Minibinder variants against an alphaproteobacterial N-acetyltransferase

An aspartate sits on a helix of this N-acetyltransferase from Alphaproteobacteria, a negative charge beside a hydrophobic patch and near an exposed strand edge. The binder is a 66-residue minibinder. All structures and outcomes here come from computer modelling, and none is measured.

Target sequence: MVFGDRDAGGGSVTSLTIERLGKDLTALEDALLAAQLPIDDLQEPDRLFFRFKEDADLVAFAGLEGRGPNRLIRSIVVVEERRNSGLGRDIISSLETLAHDIGVSTLHLLTTDAAPFFARLGYAVCDRAAAPAAIAMSREFAGLCPASAIYMVKELRR

Starting binder: MVELEYNVKRERAFSIGQRIAKEIEKQGYEIEEWGMRWEKGEDEAFLFFFVNTDEPVEIDFEKIAQ

A model of the two together, with the target as the first chain:
């Protein structure tokens, strides 16, 4: 995951356009490759990928993986010039809203270097052995992410 | 290309958008792109659908959004 910032007080974004990506993932793949992130499994089932824009300008990509009440946040890339502007918080808040809308109760993630950022957003470090089967069987848990990546979890509340 | 728009509560925008997208495809149309726009300070969102056709597209948004 790539974003740079910090700004727990909220961003200055006035509106955010969220586009559901279809089968053409070329722009997402290019962004992930430039950030040295994996692209091998993007076309596998049970993936939702989104493009985020502010005033028609691309600002980020993000994804959700899985079915049912537990979903994995993945493939977040904020464009370099918008890092450290609070945009990461807006992206995660948006993902939480749309995940909750489709019946997700718990969001999961693996991160090597963003644990402090997610902790400020209410995510807690969790032992990988406690992961639900649907999450533990993901390609990220199976090896797509380094074994040193920190597993974090947040329960979404009504 | 035909553009459709529908205003909904932000908290329901994604699920309603998916249902509308499925109905457009069920009617035989191809969606070029769809999404939602969140407004700062508002509890509503705009859904938009770009449909790859020259025909008018008739969608009963309120029925689908129930």
């Amino acid at each position: 995951m790539v974003f740079g910032d910090r700004d727990a007080g909220g961003g200055s974004v006035t509106s955010l356009t969220i586009e559901r990506l279809g089968k053409d993932l070329t722009a997402l793949e290019d962004a992930l490759l430039a950030a040295q992130l994996p692209i091998d499994d993007l076309q596998e089932p049970d993936r939702l990928f989104f493009r985020f824009k502010e005033d028609a300008d691309l600002v980020a990509f993000a994804g959700l993986e899985g079915r049912g009440p537990n979903r994995l946040i993945r493939s977040i890339v904020v464009v370099e010039e918008r890092r450290n502007s609070g945009l990461g918080r807006d992206i995660i808040s948006s993902l939480e809203t749309l995940a909750h809308d489709i019946g997700v109760s718990t969001l999961h993630l693996l991160t090597t270097d963003a644990a402090p950022f997610f902790a400020r957003l209410g995510y807690a470090v969790c032992d990988r052995a406690a992961a639900p089967a649907a999450i533990a069987m993901s390609r990220e848990f199976a090896g797509l992410c380094p074994a040193s990546a920190i597993y974090m979890v947040k329960e979404l509340r009504r | 290309m035909v553009e459709l728009e529908y205003n909904v509560k932000r908290e329901r925008a994604f699920s309603i958008g998916q249902r509308i997208a499925k109905e457009i495809e069920k009617q035989g149309y191809e969606i070029e792109e769809w999404g939602m726009r969140w407004e700062k300070g508002e509890d509503e969102a705009f859904l938009f659908f770009f449909v790859n056709t020259d025909e008018p597209v008739e969608i009963d948004f309120e029925k689908i959004a129930q």

The aspartate is the target's Asp101, and it hydrogen-bonds to the binder's Phe14 and Ser15 at the start of the first helix. Phe14 also rests against the target's Leu48, Phe50, Leu98 and Ile102. Along the binder's second strand and the following loop, Trp34, Met36, Trp38 and Lys40 pair backbone to backbone with the target's Arg20, Ile18, Leu16 and Thr14, respectively. Each variant carries replacements in the binder and is compared with the running best, initially the starting design.

The first variant tries leucine in place of Phe14, and predicted binding drops sharply. Leucine keeps the target's Phe50, Leu98 and Ile102 and the backbone bond to Asp101, but no longer reaches Leu48. Elsewhere, the binder's Arg37 meets the target's Thr17, and its Lys40 trades packing on the target's Thr14 for a salt bridge to Asp90. The smaller side chain may cover the patch less well here, though these contacts hardly explain so large a drop.

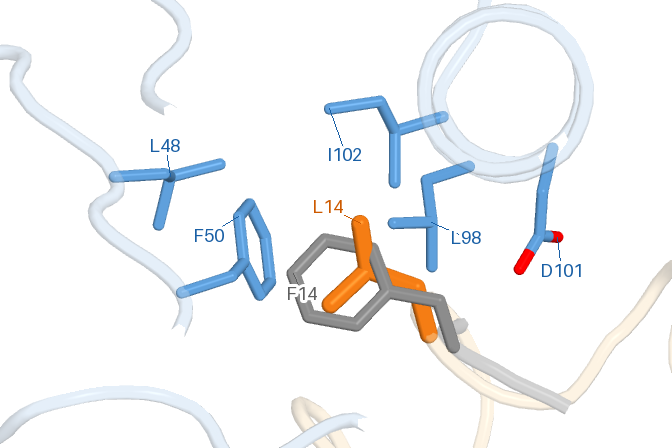
Leucine in place of Phe14 near the target's Leu48, Phe50, Leu98, Asp101 and Ile102, with the old side chain gray, the new one orange and target residues blue. Dashes in these pictures mark polar contacts in a single prediction; the discussion ignores those that don't recur across predictions.

When introduced together, isoleucine in place of Phe14 and proline in place of Phe48 impair modelled binding. Isoleucine only grazes the hydrophobic patch, and proline gives up the packing that Phe48 makes on the target's Thr17 and Glu19. The binder shifts, and its Ser15 loses hold of the target's Asp101 while its Arg10 forms a salt bridge there. Either replacement could be responsible.

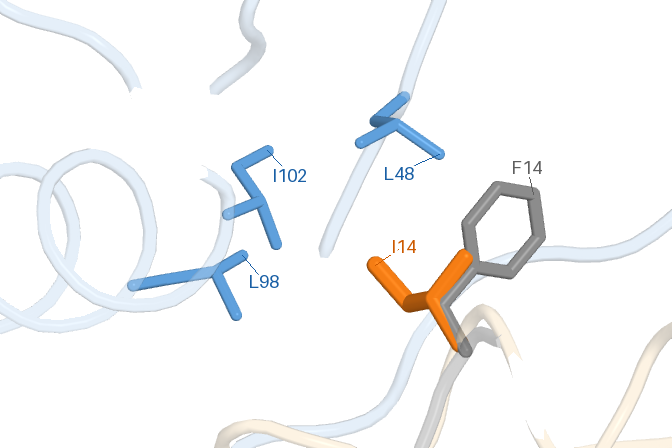
Isoleucine in place of Phe14 near the target's Leu48, Leu98 and Ile102, with the old binder laid onto the new pose.

Swapping in methionine for Phe14 and leucine for Arg37 is expected to leave a much weaker binder. Methionine touches the target's Ile18, Phe50 and Leu98 but loses Leu48, Ile102 and the backbone bond to Asp101. Position 37 makes little contact either way, so suspicion falls on position 14, although the pair does not separate the effects.

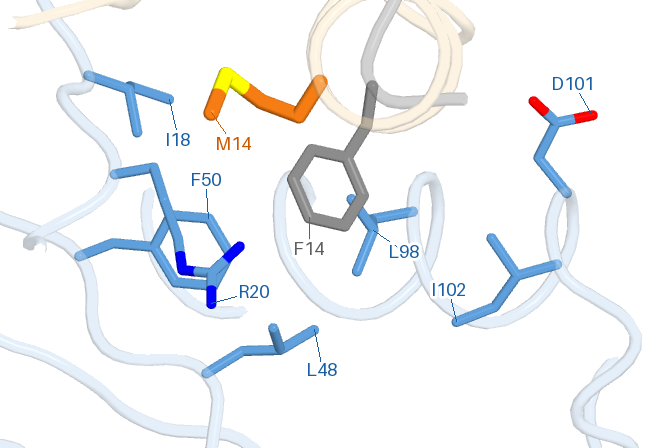
Methionine in place of Phe14, with target residues including Ile18, Leu48, Phe50, Leu98, Asp101 and Ile102.

Valine in place of Met36 is computed to be strongly unfavorable for binding. The backbone bond to the target's Ile18 survives, but the packing against that residue disappears. The binder's Phe14 also loses the target's Leu48, and its Trp38 loses Thr97. Valine generally suits strands, so the likely problem is its short reach.

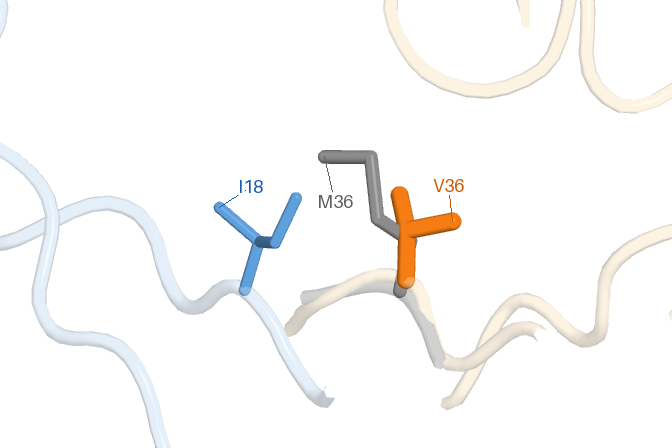
Valine in place of Met36 beside the target's Ile18.

As a variant of the running best, glycine in place of Lys40 is predicted to bind about equally well. The packing on the target's Thr14 goes with the side chain, while the backbone bond to Thr14 remains. The main chain appears to supply what matters here.

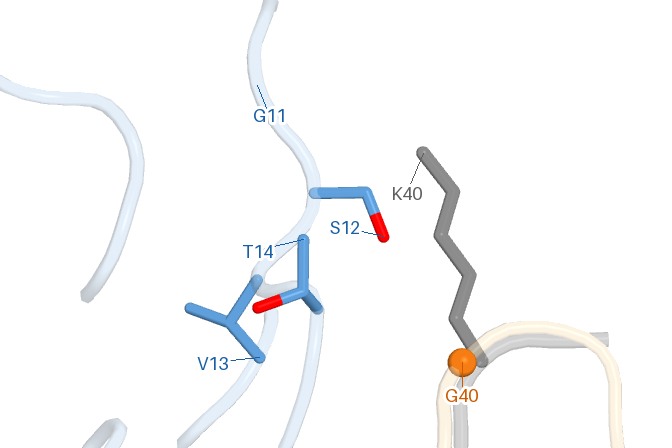
Glycine in place of Lys40 beside the target's Gly11, Ser12, Val13 and Thr14.

Aspartate in place of Glu39 leaves computed binding essentially unchanged. Glutamate only brushes the target's Thr14 and Ser15, whereas the shorter aspartate hydrogen-bonds to that serine. Such a bond may gain little over the bonds both groups can make with water.

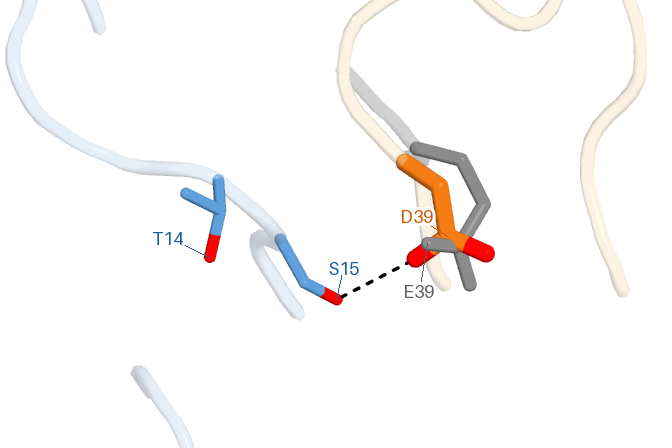
Aspartate in place of Glu39 beside the target's Thr14 and Ser15.

With lysine in place of Glu11 and arginine in place of Phe14, predicted binding falls steeply. The model cannot place this binder reliably, so there are no new contacts to interpret. Glu11 has only marginal contact with the target's Thr97 and Asp101, while Phe14 lies among hydrophobic side chains. Putting a charge among them is a plausible cause, but it is not tested alone.

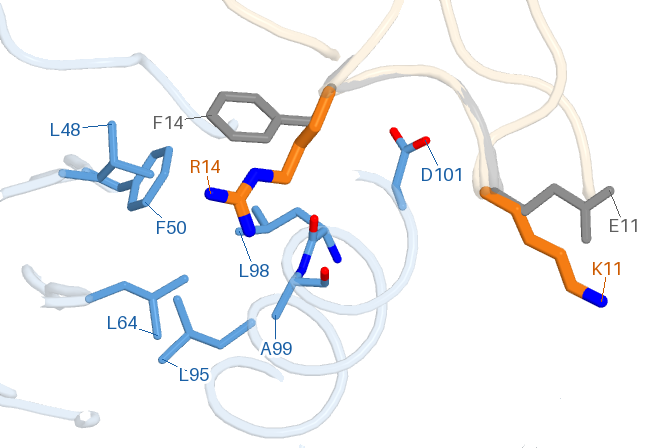
Arginine in place of Phe14 and lysine in place of Glu11, laid onto the earlier design's pose, with target residues including Leu48, Phe50, Leu98 and Asp101.

When introduced into this binder, phenylalanine in place of Trp38 improves predicted binding. Tryptophan lies against the target's Ile18 and Thr97, whereas phenylalanine lies against Leu16 and Ile18 and keeps the backbone bond to Leu16. The binder's Lys40 also gains a salt bridge to the target's Asp90. The smaller, wholly nonpolar ring may fit better beside the strand's hydrophobic side chains. This variant becomes the running best.

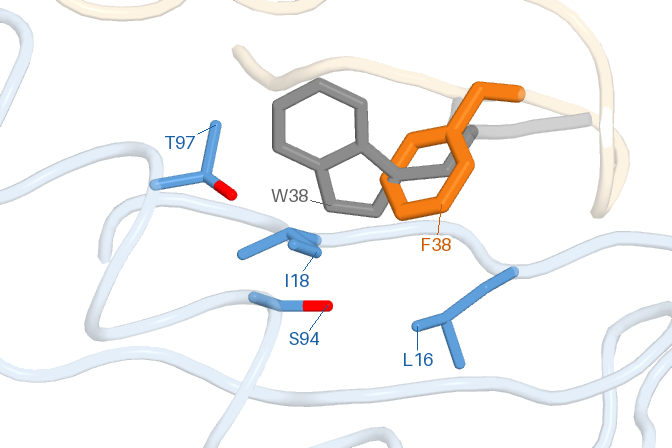
Phenylalanine in place of Trp38 near the target's Leu16, Ile18, Ser94 and Thr97.

Swapping in tyrosine for Arg12 and serine for Gly35 should leave an about equally good binder, according to the model. Position 12 stays at the fringe of the target's Asp101, and serine now packs against its Glu19. Gains elsewhere, including the binder's Met36 reaching the target's Leu98, may offset the loss of its contacts with Leu16, Thr17 and Asp90. Neither replacement is kept.

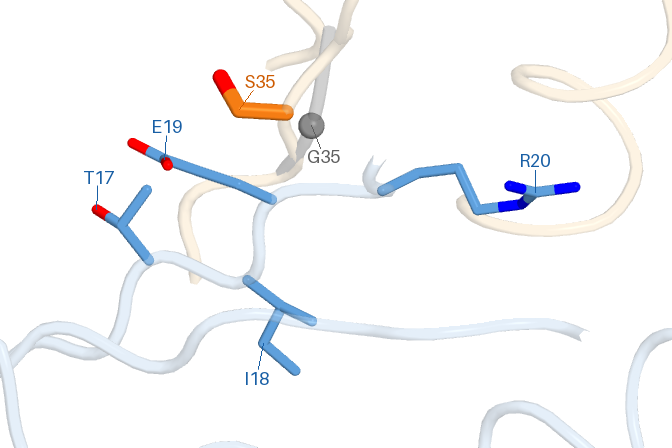
Serine in place of Gly35 beside the target's Thr17, Ile18, Glu19 and Arg20.

Lysine in place of Ser15, together with isoleucine in place of Phe48, is highly unfavorable for modelled binding. Lysine keeps the backbone bond to the target's Asp101 but loses serine's side-chain bond, and forms no salt bridge despite its opposite charge. Isoleucine fails to keep the packing on the target's Thr17 and Glu19. Both the small hydroxyl and the broad ring may matter, but their shares are unknown.

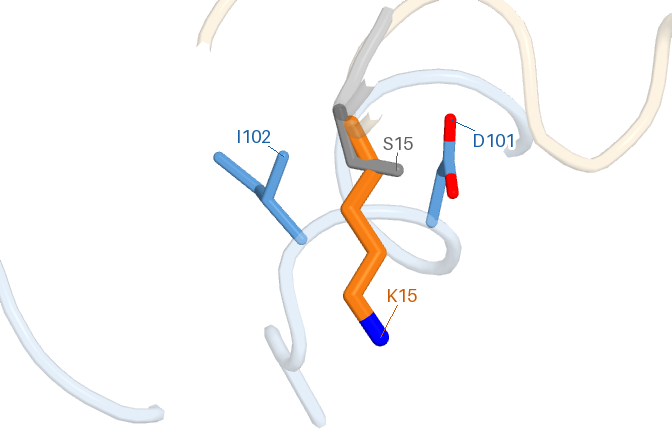
Lysine in place of Ser15 beside the target's Asp101 and Ile102.

The variant with lysine in place of Arg37 is predicted to be about as effective as the running best. Arginine skims the target's Ser15, Leu16 and Thr17, and lysine settles against that serine. The charge is conserved, and the added contact seems to count for little.

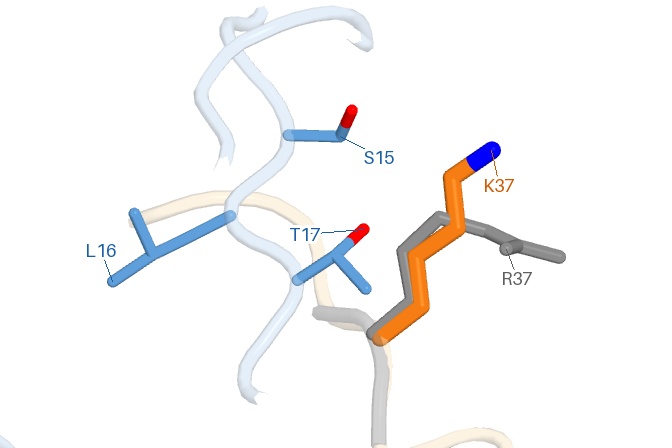
Lysine in place of Arg37 beside the target's Ser15, Leu16 and Thr17.

Leucine in place of Gln18 makes no clear difference to computed binding. Glutamine just reaches the target's Ile102, and leucine only grazes Ile102 and Arg20, while the binder's Ser15 adds packing on the target's Asp101. Position 18 is probably too peripheral for a hydrophobic side chain to bury much surface.

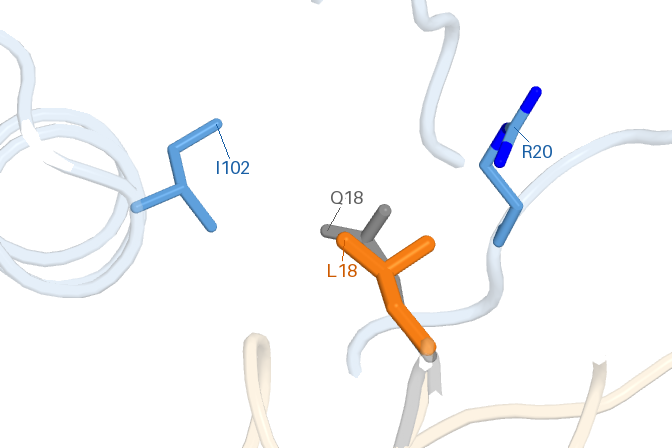
Leucine in place of Gln18 near the target's Arg20 and Ile102.

With leucine in place of Phe14 and asparagine in place of Glu33, predicted binding rises. Leucine again keeps the target's Phe50, Leu98 and Ile102 and loses Leu48. Glu33 forms a salt bridge with the target's Arg51 but also sits close to its negatively charged Glu19. Neutral asparagine gives up the bridge and hydrogen-bonds to Glu19, presumably relieving repulsion. The binder's Met36 now reaches the target's Phe50 and Leu98, and its Ala13 adds a backbone bond to Asp101, though contacts with Leu16 and Asp90 lapse.

The same leucine fares badly in the starting design, so its effect may depend on Asn33, Phe38 or both, or it may be a cost that is outweighed here. Asparagine is not tested alone, so the credit belongs to the pair. Both replacements join Phe38 in the running best.

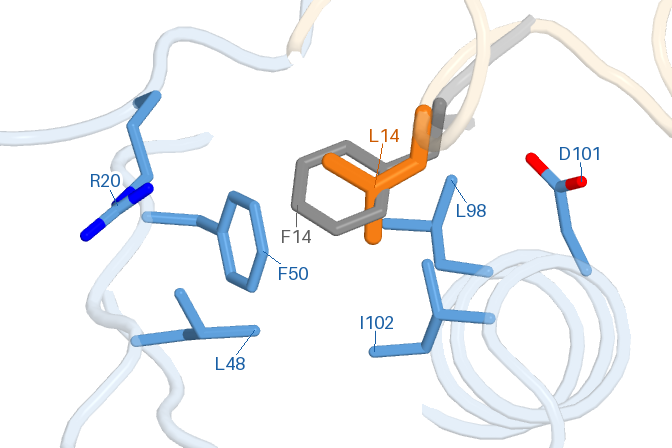
Leucine in place of Phe14 near the target's Arg20, Leu48, Phe50, Leu98, Asp101 and Ile102.

When introduced together, lysine in place of Arg37 and arginine in place of Glu39 have no appreciable effect on modelled binding. Position 37 stays in light contact. In the running best, Glu39 packs against and hydrogen-bonds to the target's Ser15, and arginine loses both interactions. Tolerance of a reversed charge suggests that little depends on this side chain.

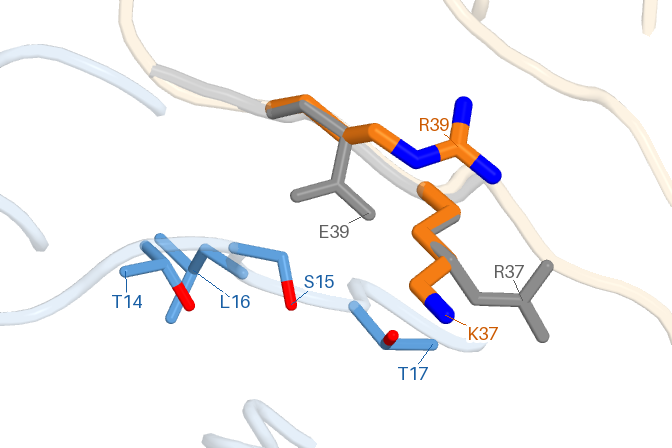
Lysine in place of Arg37 and arginine in place of Glu39 along the target's Thr14, Ser15, Leu16 and Thr17.

Swapping in proline for Glu58 is expected to leave a comparable binder. Neither residue makes lasting contact with the target, and the loop apparently accommodates proline's restricted backbone.

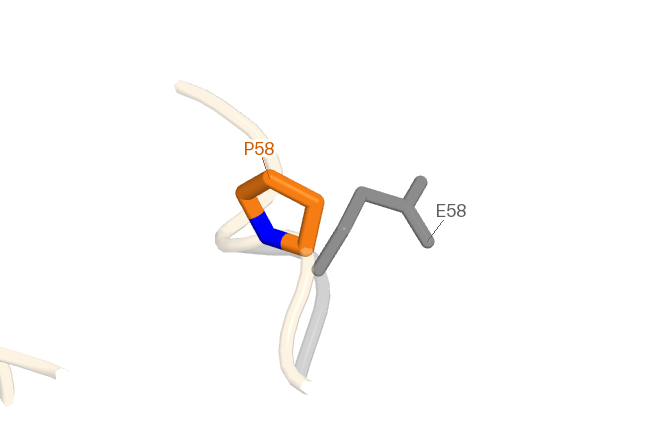
Proline in place of Glu58, with no target residue close enough to draw.

Lysine in place of both Glu3 and Arg37 is neutral for predicted binding. Position 3, on the binder's first strand, has no stable contact with the target under either charge. Position 37 still only skims the target's strand, so the interface changes little.

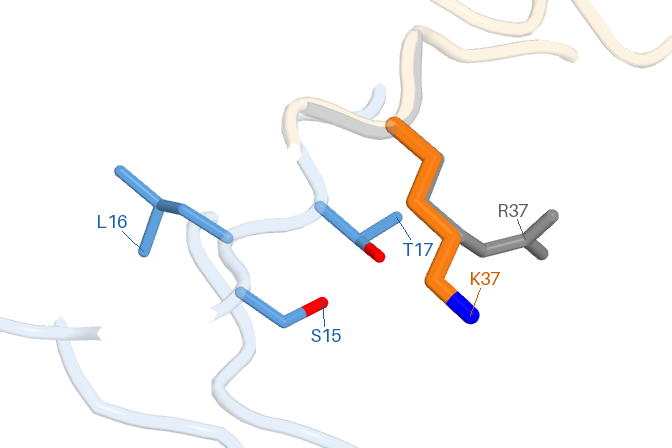
Lysine in place of Arg37 near the target's Ser15, Leu16 and Thr17.

The variant with glutamate in place of Trp34 and threonine in place of Phe48 is computed to be a far weaker binder. Glutamate still lies against the target's Arg20 and adds a salt bridge, but the backbone bond to Arg20 is lost. Threonine drops the packing on the target's Thr17 and Glu19, and the binder's Asn33 and Glu39 lose their hydrogen bonds. A new charge pair apparently cannot make up for these losses, which cannot be assigned to either replacement alone.

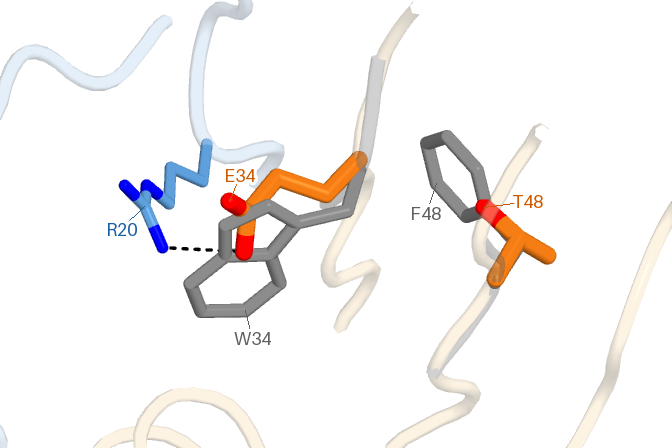
Glutamate in place of Trp34 and threonine in place of Phe48, with the target's Arg20 drawn and the old binder laid onto the new pose.

Asparagine in place of Glu11, with lysine in place of Arg37, leaves predicted binding about where it is. Position 11 stays at the margin of the target's Thr97 and Asp101, and position 37 at the margin of its strand. Neither seems close enough for these polar exchanges to matter.

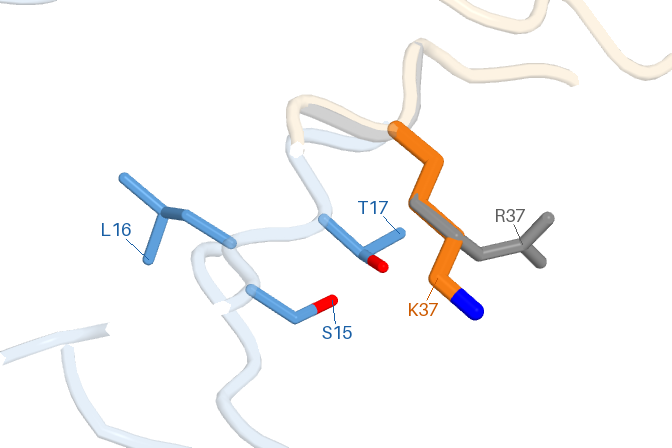
Lysine in place of Arg37 alongside the target's Ser15, Leu16 and Thr17.

The best design overall carries leucine in place of Phe14, asparagine in place of Glu33 and phenylalanine in place of Trp38. It is predicted to bind better than the starting design, and its interface is modelled with confidence.

Final binder: MVELEYNVKRERALSIGQRIAKEIEKQGYEIENWGMRFEKGEDEAFLFFFVNTDEPVEIDFEKIAQ

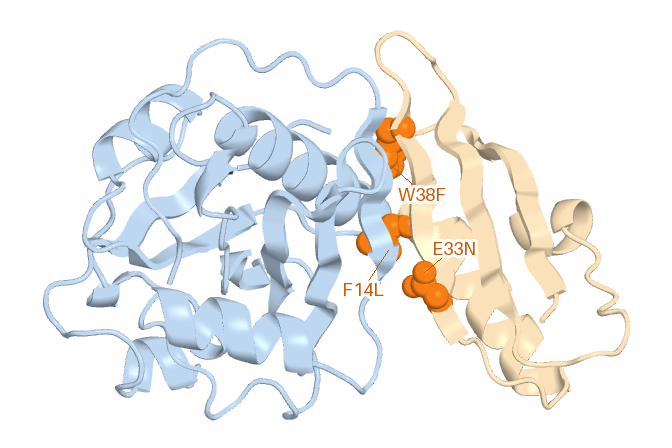
The whole final complex, with the target pale blue, the binder pale orange and the side chains that differ from the start as orange spheres.

The predictions favor a binder that pairs with the target's strand from Thr14 to Arg20 through the backbones of positions 34, 36, 38 and 40, and covers the adjacent hydrophobic patch. Position 36 suits a long nonpolar side chain such as methionine, and position 38 does better with phenylalanine than tryptophan. Position 14 calls for a hydrophobic residue against the target's Phe50, Leu98 and Ile102: phenylalanine serves, while leucine succeeds only alongside Asn33 and Phe38. That favored combination also puts a neutral hydrogen-bonding group beside the target's Glu19.

In the best model, the target's Asp101 takes backbone bonds from binder positions 13 to 15, a side-chain bond from the binder's Ser15 and a salt bridge from its Arg12. That serine and the binder's aromatic Trp34 and Phe48 look worth keeping, since every variant replacing them fares worse, although always with a second replacement present. Binder positions 3, 11, 12, 18, 35, 37, 39, 40 and 58 each tolerate some change without predicted gain. The results argue against shortening position 36, putting a charge into the hydrophobic patch, or trading backbone pairing and aromatic packing for a salt bridge.